# A minibinder for a putative Se/S carrier protein-like domain

The target is a putative Se/S carrier protein-like domain-containing protein from Clostridiaceae.

Target sequence: MKNEEFYVIAFESTHHAIQTEKDLRTRFKIETIPTPREISASCGLSIKFSKDLFTDVTDLLKKDEKKYNVFRVEWVGGQRQITKVT

Starting binder sequence: SKKEAIEKFVKEEFEFVARTYKNQKKYMPDWPDPSPEEVRERLRKFRKEMYRIIVERAPELAKEIKKKLLELEKEALKAILEAIEERRRENQ

Folding the sequences together gives this model.
Amino acid sequence: MKNEEFYVIAFESTHHAIQTEKDLRTRFKIETIPTPREISASCGLSIKFSKDLFTDVTDLLKKDEKKYNVFRVEWVGGQRQITKVT
Amino acid sequence: SKKEAIEKFVKEEFEFVARTYKNQKKYMPDWPDPSPEEVRERLRKFRKEMYRIIVERAPELAKEIKKKLLELEKEALKAILEAIEERRRENQ
């Protein structure tokens, strides 16, 4: 369970991250987290969500005109790997 | 008033940020805490973002709100660093 794959939404703006959290939490189970250090050129807040929600969350995000990127966090051979998927 | 609404807005935004860092271990249990330098830099960037938003939305209040933003940044920094230190003591 602790090593389960998840996704992270990264933003250029902390205010945008907070507003996006408010929009998403009414529809989906998400958590706000400090942005992982491995994700550069981003503000300090990100949104974590489970892989089962990927399509539904990303479809909603496509309506957002502000810039965001989605990253996959997974474990390969016991090592944490972060991959940009947008 | 407009001033009171803006002060509430920036206060709530800083509280959200501080709460997020305080709760990091709950949602990211295997993730390392940020260094104090990283927290300071992220909060400084956030304060500047809030200032830019206020200048855009209420330029007549920007100078007055700048002092409030600096106070909120210091409070958030203290709260975050104290929470990180408490976590380290609990794990010893």

All structures and changes in binding described here come from computation, not from measurement.

## The second helix and its partners

Round 1 replaces R with Y at binder position 42. In the starting design, which serves as the reference, this second-helix arginine hydrogen-bonds to the backbone of target T35 and rests against target G44. With tyrosine, the binder's predicted hold on the target loosens greatly. No reliable bound arrangement emerges. A rigid ring probably cannot reach the backbone as the long, flexible arginine does.

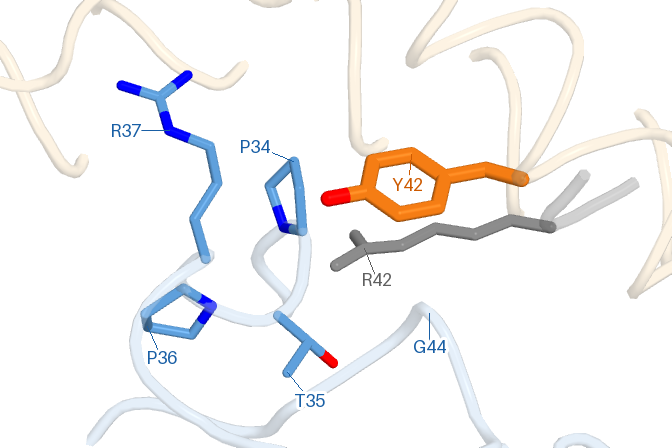
R to Y at position 42 near target T35 and G44, with the old side chain gray, the new one orange and target residues blue. The close-ups each come from a single predicted structure, whose polar contacts are dashed; the discussion ignores those that don't recur across predictions.

Round 2 pairs Y to W at position 27 with E to Q at position 49. Binder Y27, in the first helix, lies against target E31 and bonds through its backbone to target K48. Binder E49, in the second helix, sits against target S13 and T14, hydrogen-bonding to S13 and to the backbone of T14 and H15. The pair is a probable impairment. W27 preserves the tyrosine's contacts, whereas Q49 bonds to target E12 and T14 and gives up S13 and H15. Suspicion falls on the glutamine, although this round cannot separate the two.

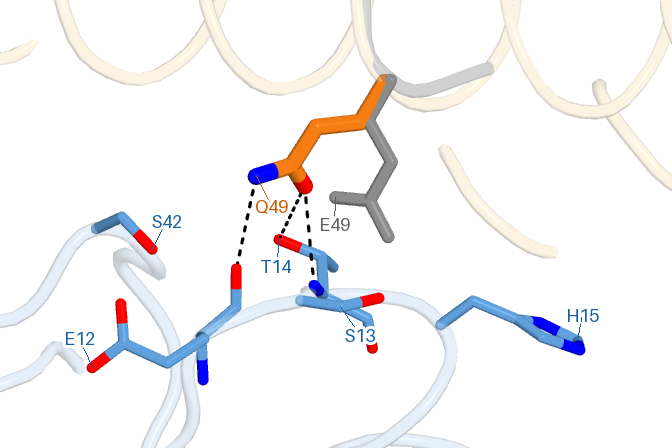
E to Q at position 49, with target residues E12 to H15 and S42.

Round 3 combines D to Y at position 30 with F to A at position 46. Binder D30, in the loop between the first two helices, only grazes target K2 and R80, while binder F46, in the second helix, covers target T14. Owing to these replacements, the complex is predicted to weaken sharply, and the binder can no longer be placed with confidence. Stripping the ring from T14 is a plausible cause, but the bulky tyrosine in the loop may also contribute.

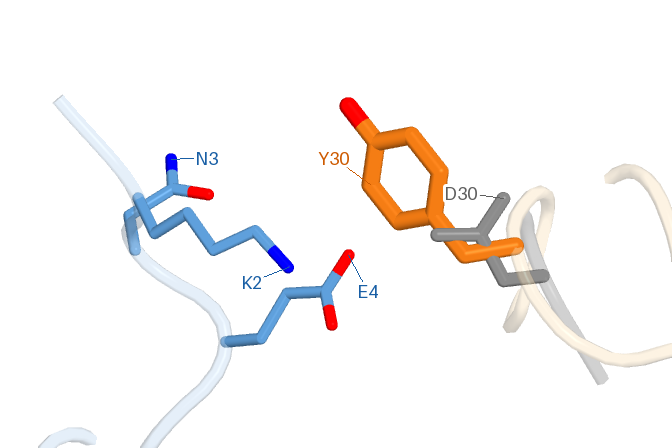
D to Y at position 30, with target K2, N3 and E4.

## The first helix and the target backbone

Round 4 tries Y to M at position 27, where the tyrosine meets target E31 and K48. If methionine is introduced, the predicted verdict for binding is essentially no change, and the starting design remains the reference. M27 keeps both contacts, and neighbouring binder M28 now touches target K48. An aromatic ring seems dispensable here, perhaps because the hydrogen bond comes from the binder's main chain and a methionine can supply the packing.

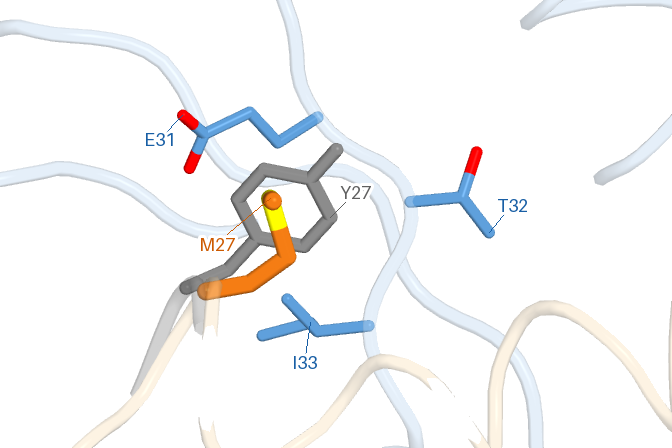
Y to M at position 27, with target E31, T32 and I33.

Round 5 makes the replacement Y to T at position 21, a first-helix site whose ring leans on target P34. The mutant should bind far less avidly than the reference. The modelling yields no trustworthy complex. Aromatic rings stack well against proline, and threonine is probably too short to fill the space. Its branched side chain is also less suited to a helix.

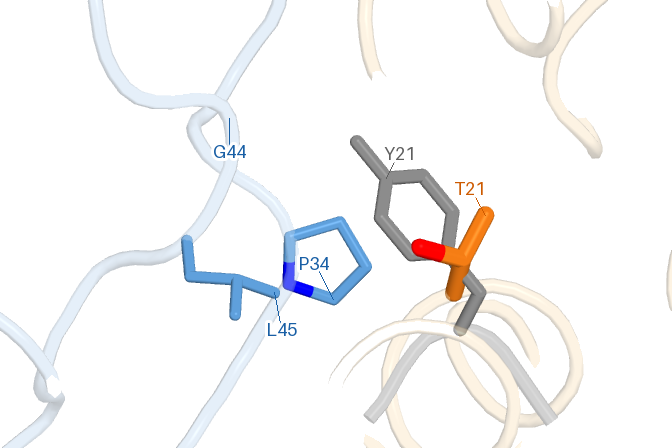
Y to T at position 21, with target P34, G44 and L45.

Round 6 returns to the arginine that contacts target T35 and G44, with R to K at position 42. With lysine, the computed hold again loosens greatly. K42 merely brushes target G44 and makes no bond to T35. Positive charge alone is evidently insufficient. Since tyrosine also fails, the site likely depends on the reach and hydrogen-bonding geometry of arginine's guanidinium group.

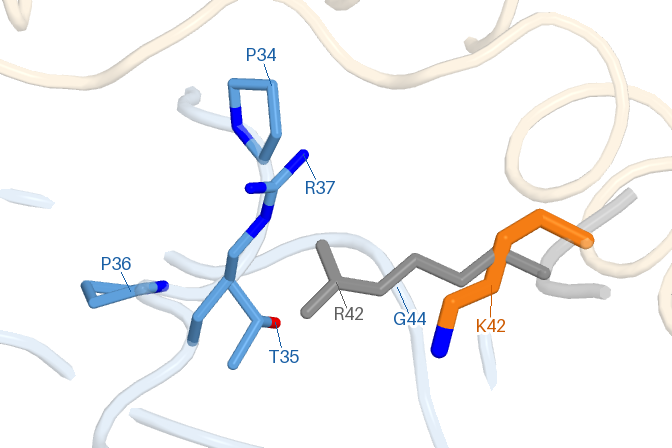
R to K at position 42, with target P34 to R37 and G44.

## The binder's loop and the polar contacts

Round 7 joins P to A at position 34 with R to F at position 57. The binder's own P34, in the loop, has only a faint contact with target R37, and binder R57, in the second helix, has an equally faint one with target H15. Together they are a probable impairment, and a large one. Neither new side chain touches the target consistently. Such small contact losses do not explain the result, though losing proline's rigidity could unsettle the loop.

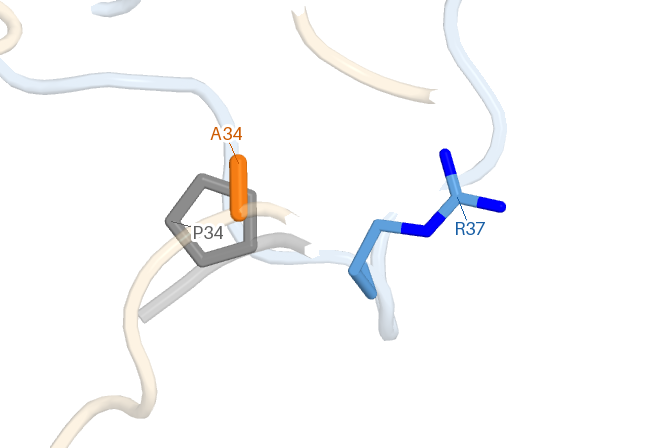
P to A at binder position 34, with target R37.

Round 8 tests E to Q at position 49 alone, altering the glutamate that engages target S13, T14 and H15. Owing to this replacement, the modelled complex weakens. Q49 bonds to the backbone of target E12, T14 and S42 and to the T14 side chain, while binder W31 picks up target W75. The new bonds apparently do not compensate for those lost at S13 and H15. Backbone NH groups at the start of a helix, as here, welcome a negatively charged acceptor, which a neutral amide imitates poorly. This replacement could by itself account for round 2.

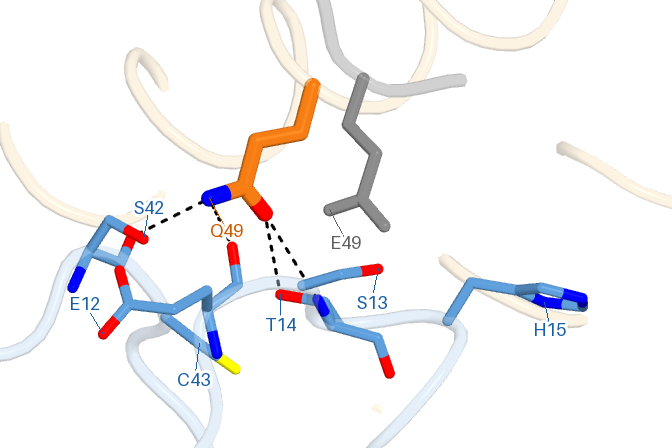
E to Q at position 49, with target E12 to H15, S42 and C43.

Round 9 combines W to E at position 31 with R to N at position 42. Binder W31 extends from the loop onto target F6, P36, V73, R80 and I82, and R42 bonds to the backbone of target T35. If both are introduced, the expected verdict is severe impairment. E31 of the binder forms salt bridges with target R37 and R80 but approaches the like charge of target E38, and N42 has no stable partner. The whole binder shifts, so that its F9 and E13 leave target H15 for K22 and R25, respectively. The salt bridges seem a poor exchange for a buried ring and a backbone bond, though the blame cannot be divided.

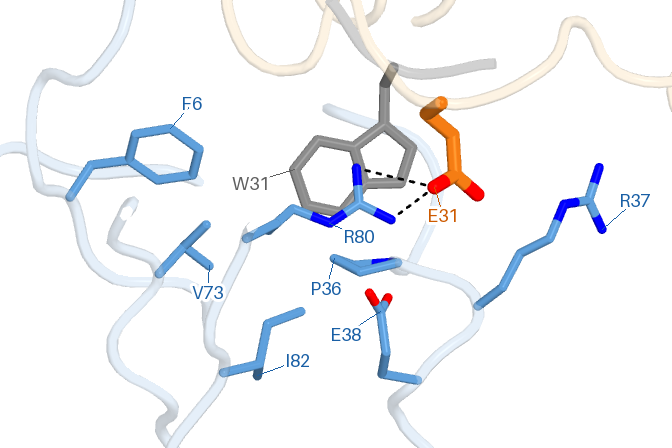
W to E at position 31, with target F6, P36, R37, E38, V73, R80 and I82.

Round 10 introduces E to N at position 49, again facing target S13 to H15. This mutant should bind much less avidly than the reference. Its position on the target is too uncertain to assign contacts. Asparagine lacks the charge, as glutamine does, and is also shorter, which may explain why it fares worse still.

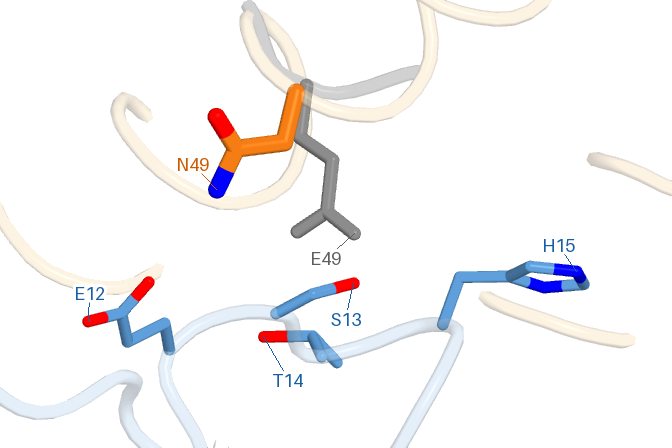
E to N at position 49, laid onto the earlier design's pose, with target E12 to H15.

Round 11 makes the replacement Q to D at position 24, where the first helix touches target P34. With aspartate, the predicted hold loosens markedly. D24 still touches that proline, so the contacts alone offer no explanation. One possibility is the cost of removing water from a short, charged side chain beside a nonpolar ring.

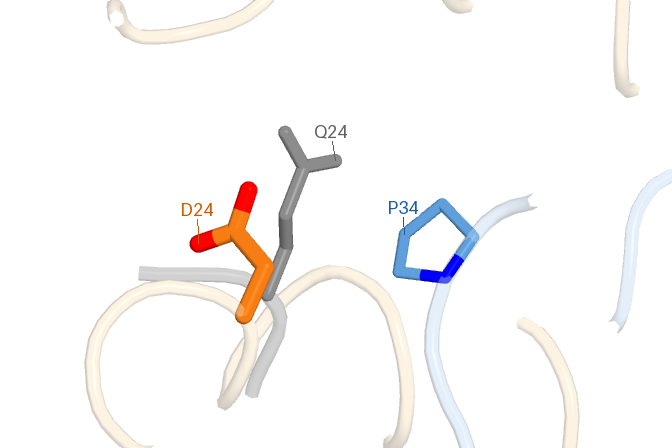
Q to D at position 24, with target P34.

Round 12 tries D to A at position 33, a loop residue with no lasting contact to the target. The replacement is a probable improvement, and this design becomes the reference. A33 makes no consistent contact either, but its neighbours adjust. Binder Y27 gains a hydrogen bond to target E31, binder M28 moves from target F6 to P36, and binder D30 meets target W75. The benefit appears indirect, perhaps arising from the way the loop settles.

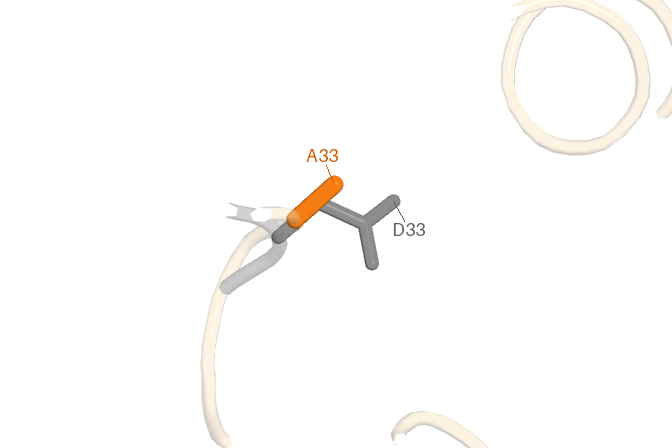
D to A at position 33, with no target residue close enough to be drawn.

## The nonpolar face and its rim

Round 13 pairs F to W at position 16 with M to I at position 28. Binder F16, in the first helix, nestles among target I18, E21, T32 and L45, and loop residue M28 lies on target I33 and P36. Owing to the pair, the complex is expected to weaken greatly. W16 keeps target I18 and E21 and reaches K22, but loses T32 and L45, while I28 retains only I33. The larger ring may not fit its hollow and the branched isoleucine may lack reach, and either could be responsible.

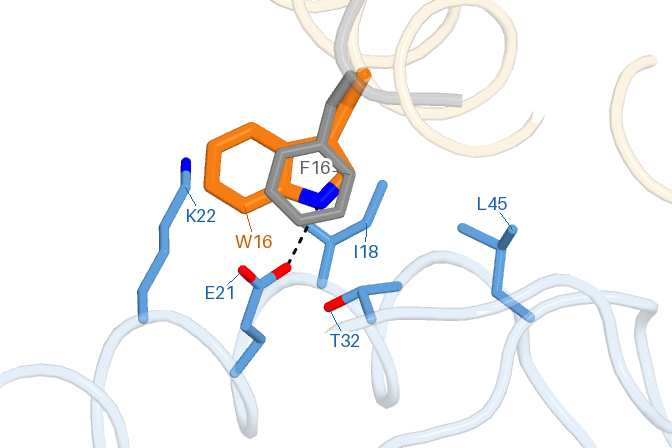
F to W at position 16, with target I18, E21, K22, T32 and L45.

Round 14 combines Y to K at position 27 with E to Q at position 49. In the reference, Y27 bonds to target E31 and K48, and E49 holds target S13 to H15. If these are introduced, the computed verdict is impairment. K27 lies against target E31 without the tyrosine's hydrogen bonds, and Q49 bonds only to the backbone of target E12. Binder M28 and D30 also lose the contacts gained in round 12. Glutamine was already unfavourable alone, so the effect of lysine remains uncertain.

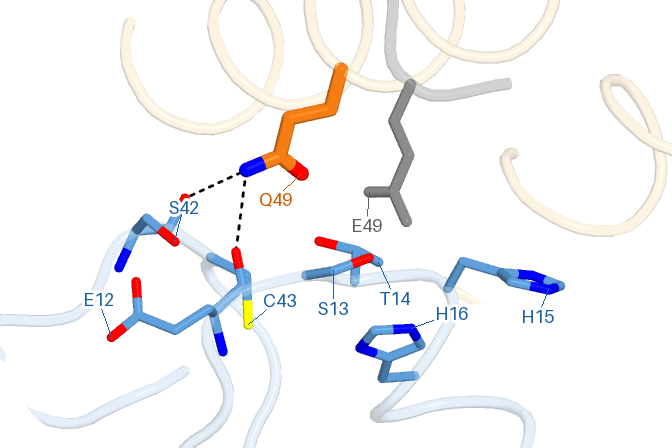
E to Q at position 49, with target E12 to H16, S42 and C43.

Round 15 brings together T to V at position 20 and Q to F at position 24, both in the first helix. Binder T20 touches target T32, I33, P34 and L45, and Q24 touches target P34. The double mutant should bind more avidly than the reference, and takes its place, with A33 retained. V20 keeps all its predecessor's partners but the proline, against which F24 now lies. Binder Y21 gains contact with target G44 and L45, including a bond to the G44 backbone, although binder Y27 loses its bonds to target E31 and K48 and binder M28 leaves target P36. A more nonpolar face probably suits this patch, but neither replacement can be credited alone.

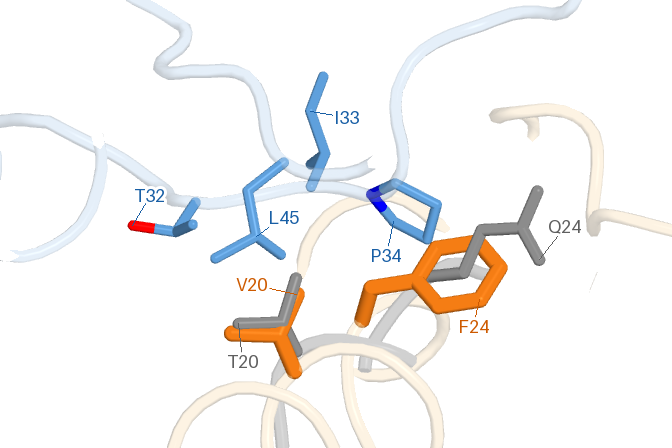
T to V at position 20 and Q to F at position 24, with target T32, I33, P34 and L45.

Round 16 joins E to V at position 38 with F to M at position 46, both in the second helix. Binder E38 now only skims target R37, and F46 rests on target T14. With this pair, the predicted hold is about the same, and the reference stands. V38 has no regular partner, M46 still covers target T14, and binder R42 adds packing against target T35. The glutamate seems expendable, and methionine appears an adequate substitute for the ring.

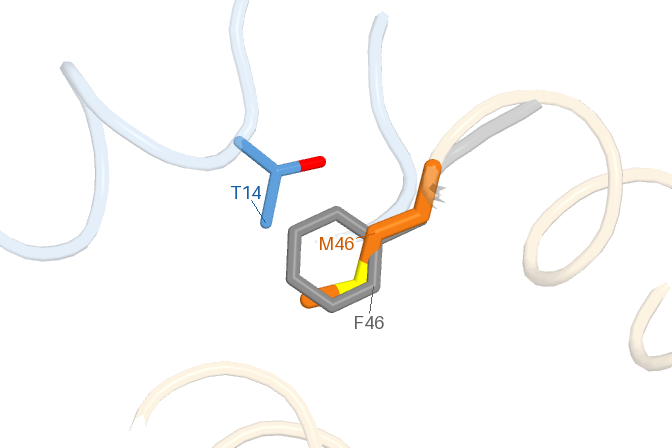
F to M at position 46, with target T14.

Round 17 makes the replacement P to R at position 32, where the loop rests on target R80. This is a probable impairment, and it is not kept. R32 loses that contact and comes close to the like charge of target R37. Binder V20 gains target P34 and binder W31 gains target R80, but their hydrogen-bonding surroundings suffer: Y27 and W31 lose bonds to the backbone of target T32 and P34, respectively. Repulsion and a more flexible loop are both plausible causes.

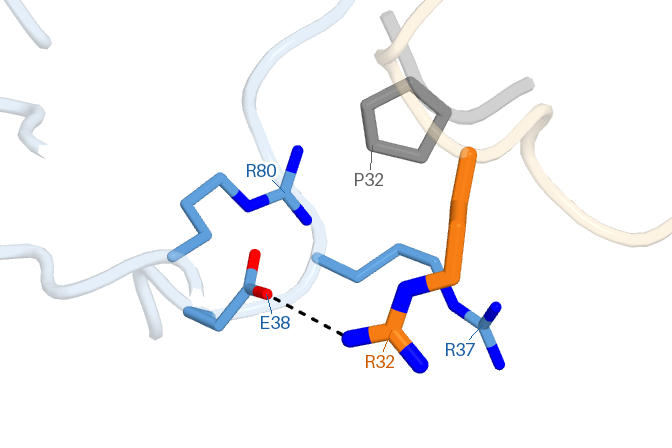
P to R at position 32, with target R37, E38 and R80.

## The whole interface

The best design is that of round 15, carrying D to A at position 33, T to V at position 20 and Q to F at position 24. Its interface is modelled with confidence, and it is predicted to bind far better than the starting design.

Final binder sequence: SKKEAIEKFVKEEFEFVARVYKNFKKYMPDWPAPSPEEVRERLRKFRKEMYRIIVERAPELAKEIKKKLLELEKEALKAILEAIEERRRENQ

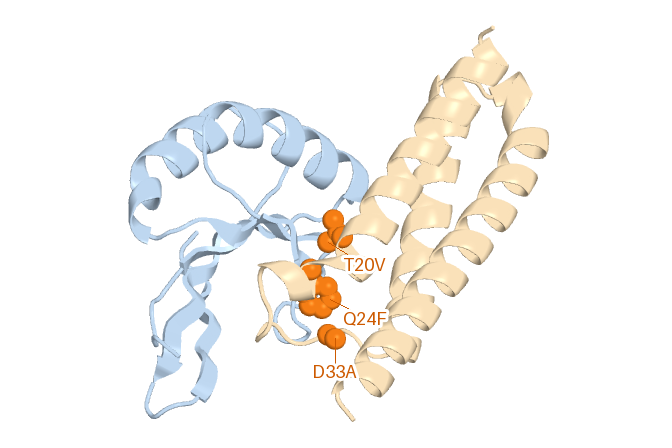
The final complex, with the target pale blue, the binder pale orange and the side chains that differ from the start as orange spheres.

The predictions favor a largely nonpolar first helix, with binder F16, V17, V20, Y21 and F24 covering the target from I18 across to T32, I33, P34 and L45. Beside it, binder M28 and W31 cover the patch around target F6, I33, P36 and V73. The polar anchors appear exacting: arginine at binder position 42 for the target T35 backbone, and glutamate at 49 for target S13 to H15. Binder F9, E13 and I53 also meet target H15, but are untested.

There seems to be latitude at binder positions 27 and 46, where methionine serves, and at 38. In the loop, the predictions favor alanine over aspartate at 33 and keeping proline at 32. They argue against a small side chain at 21, aspartate at 24, arginine at 32 near target R37, and even the seemingly conservative lysine at 42 or glutamine at 49.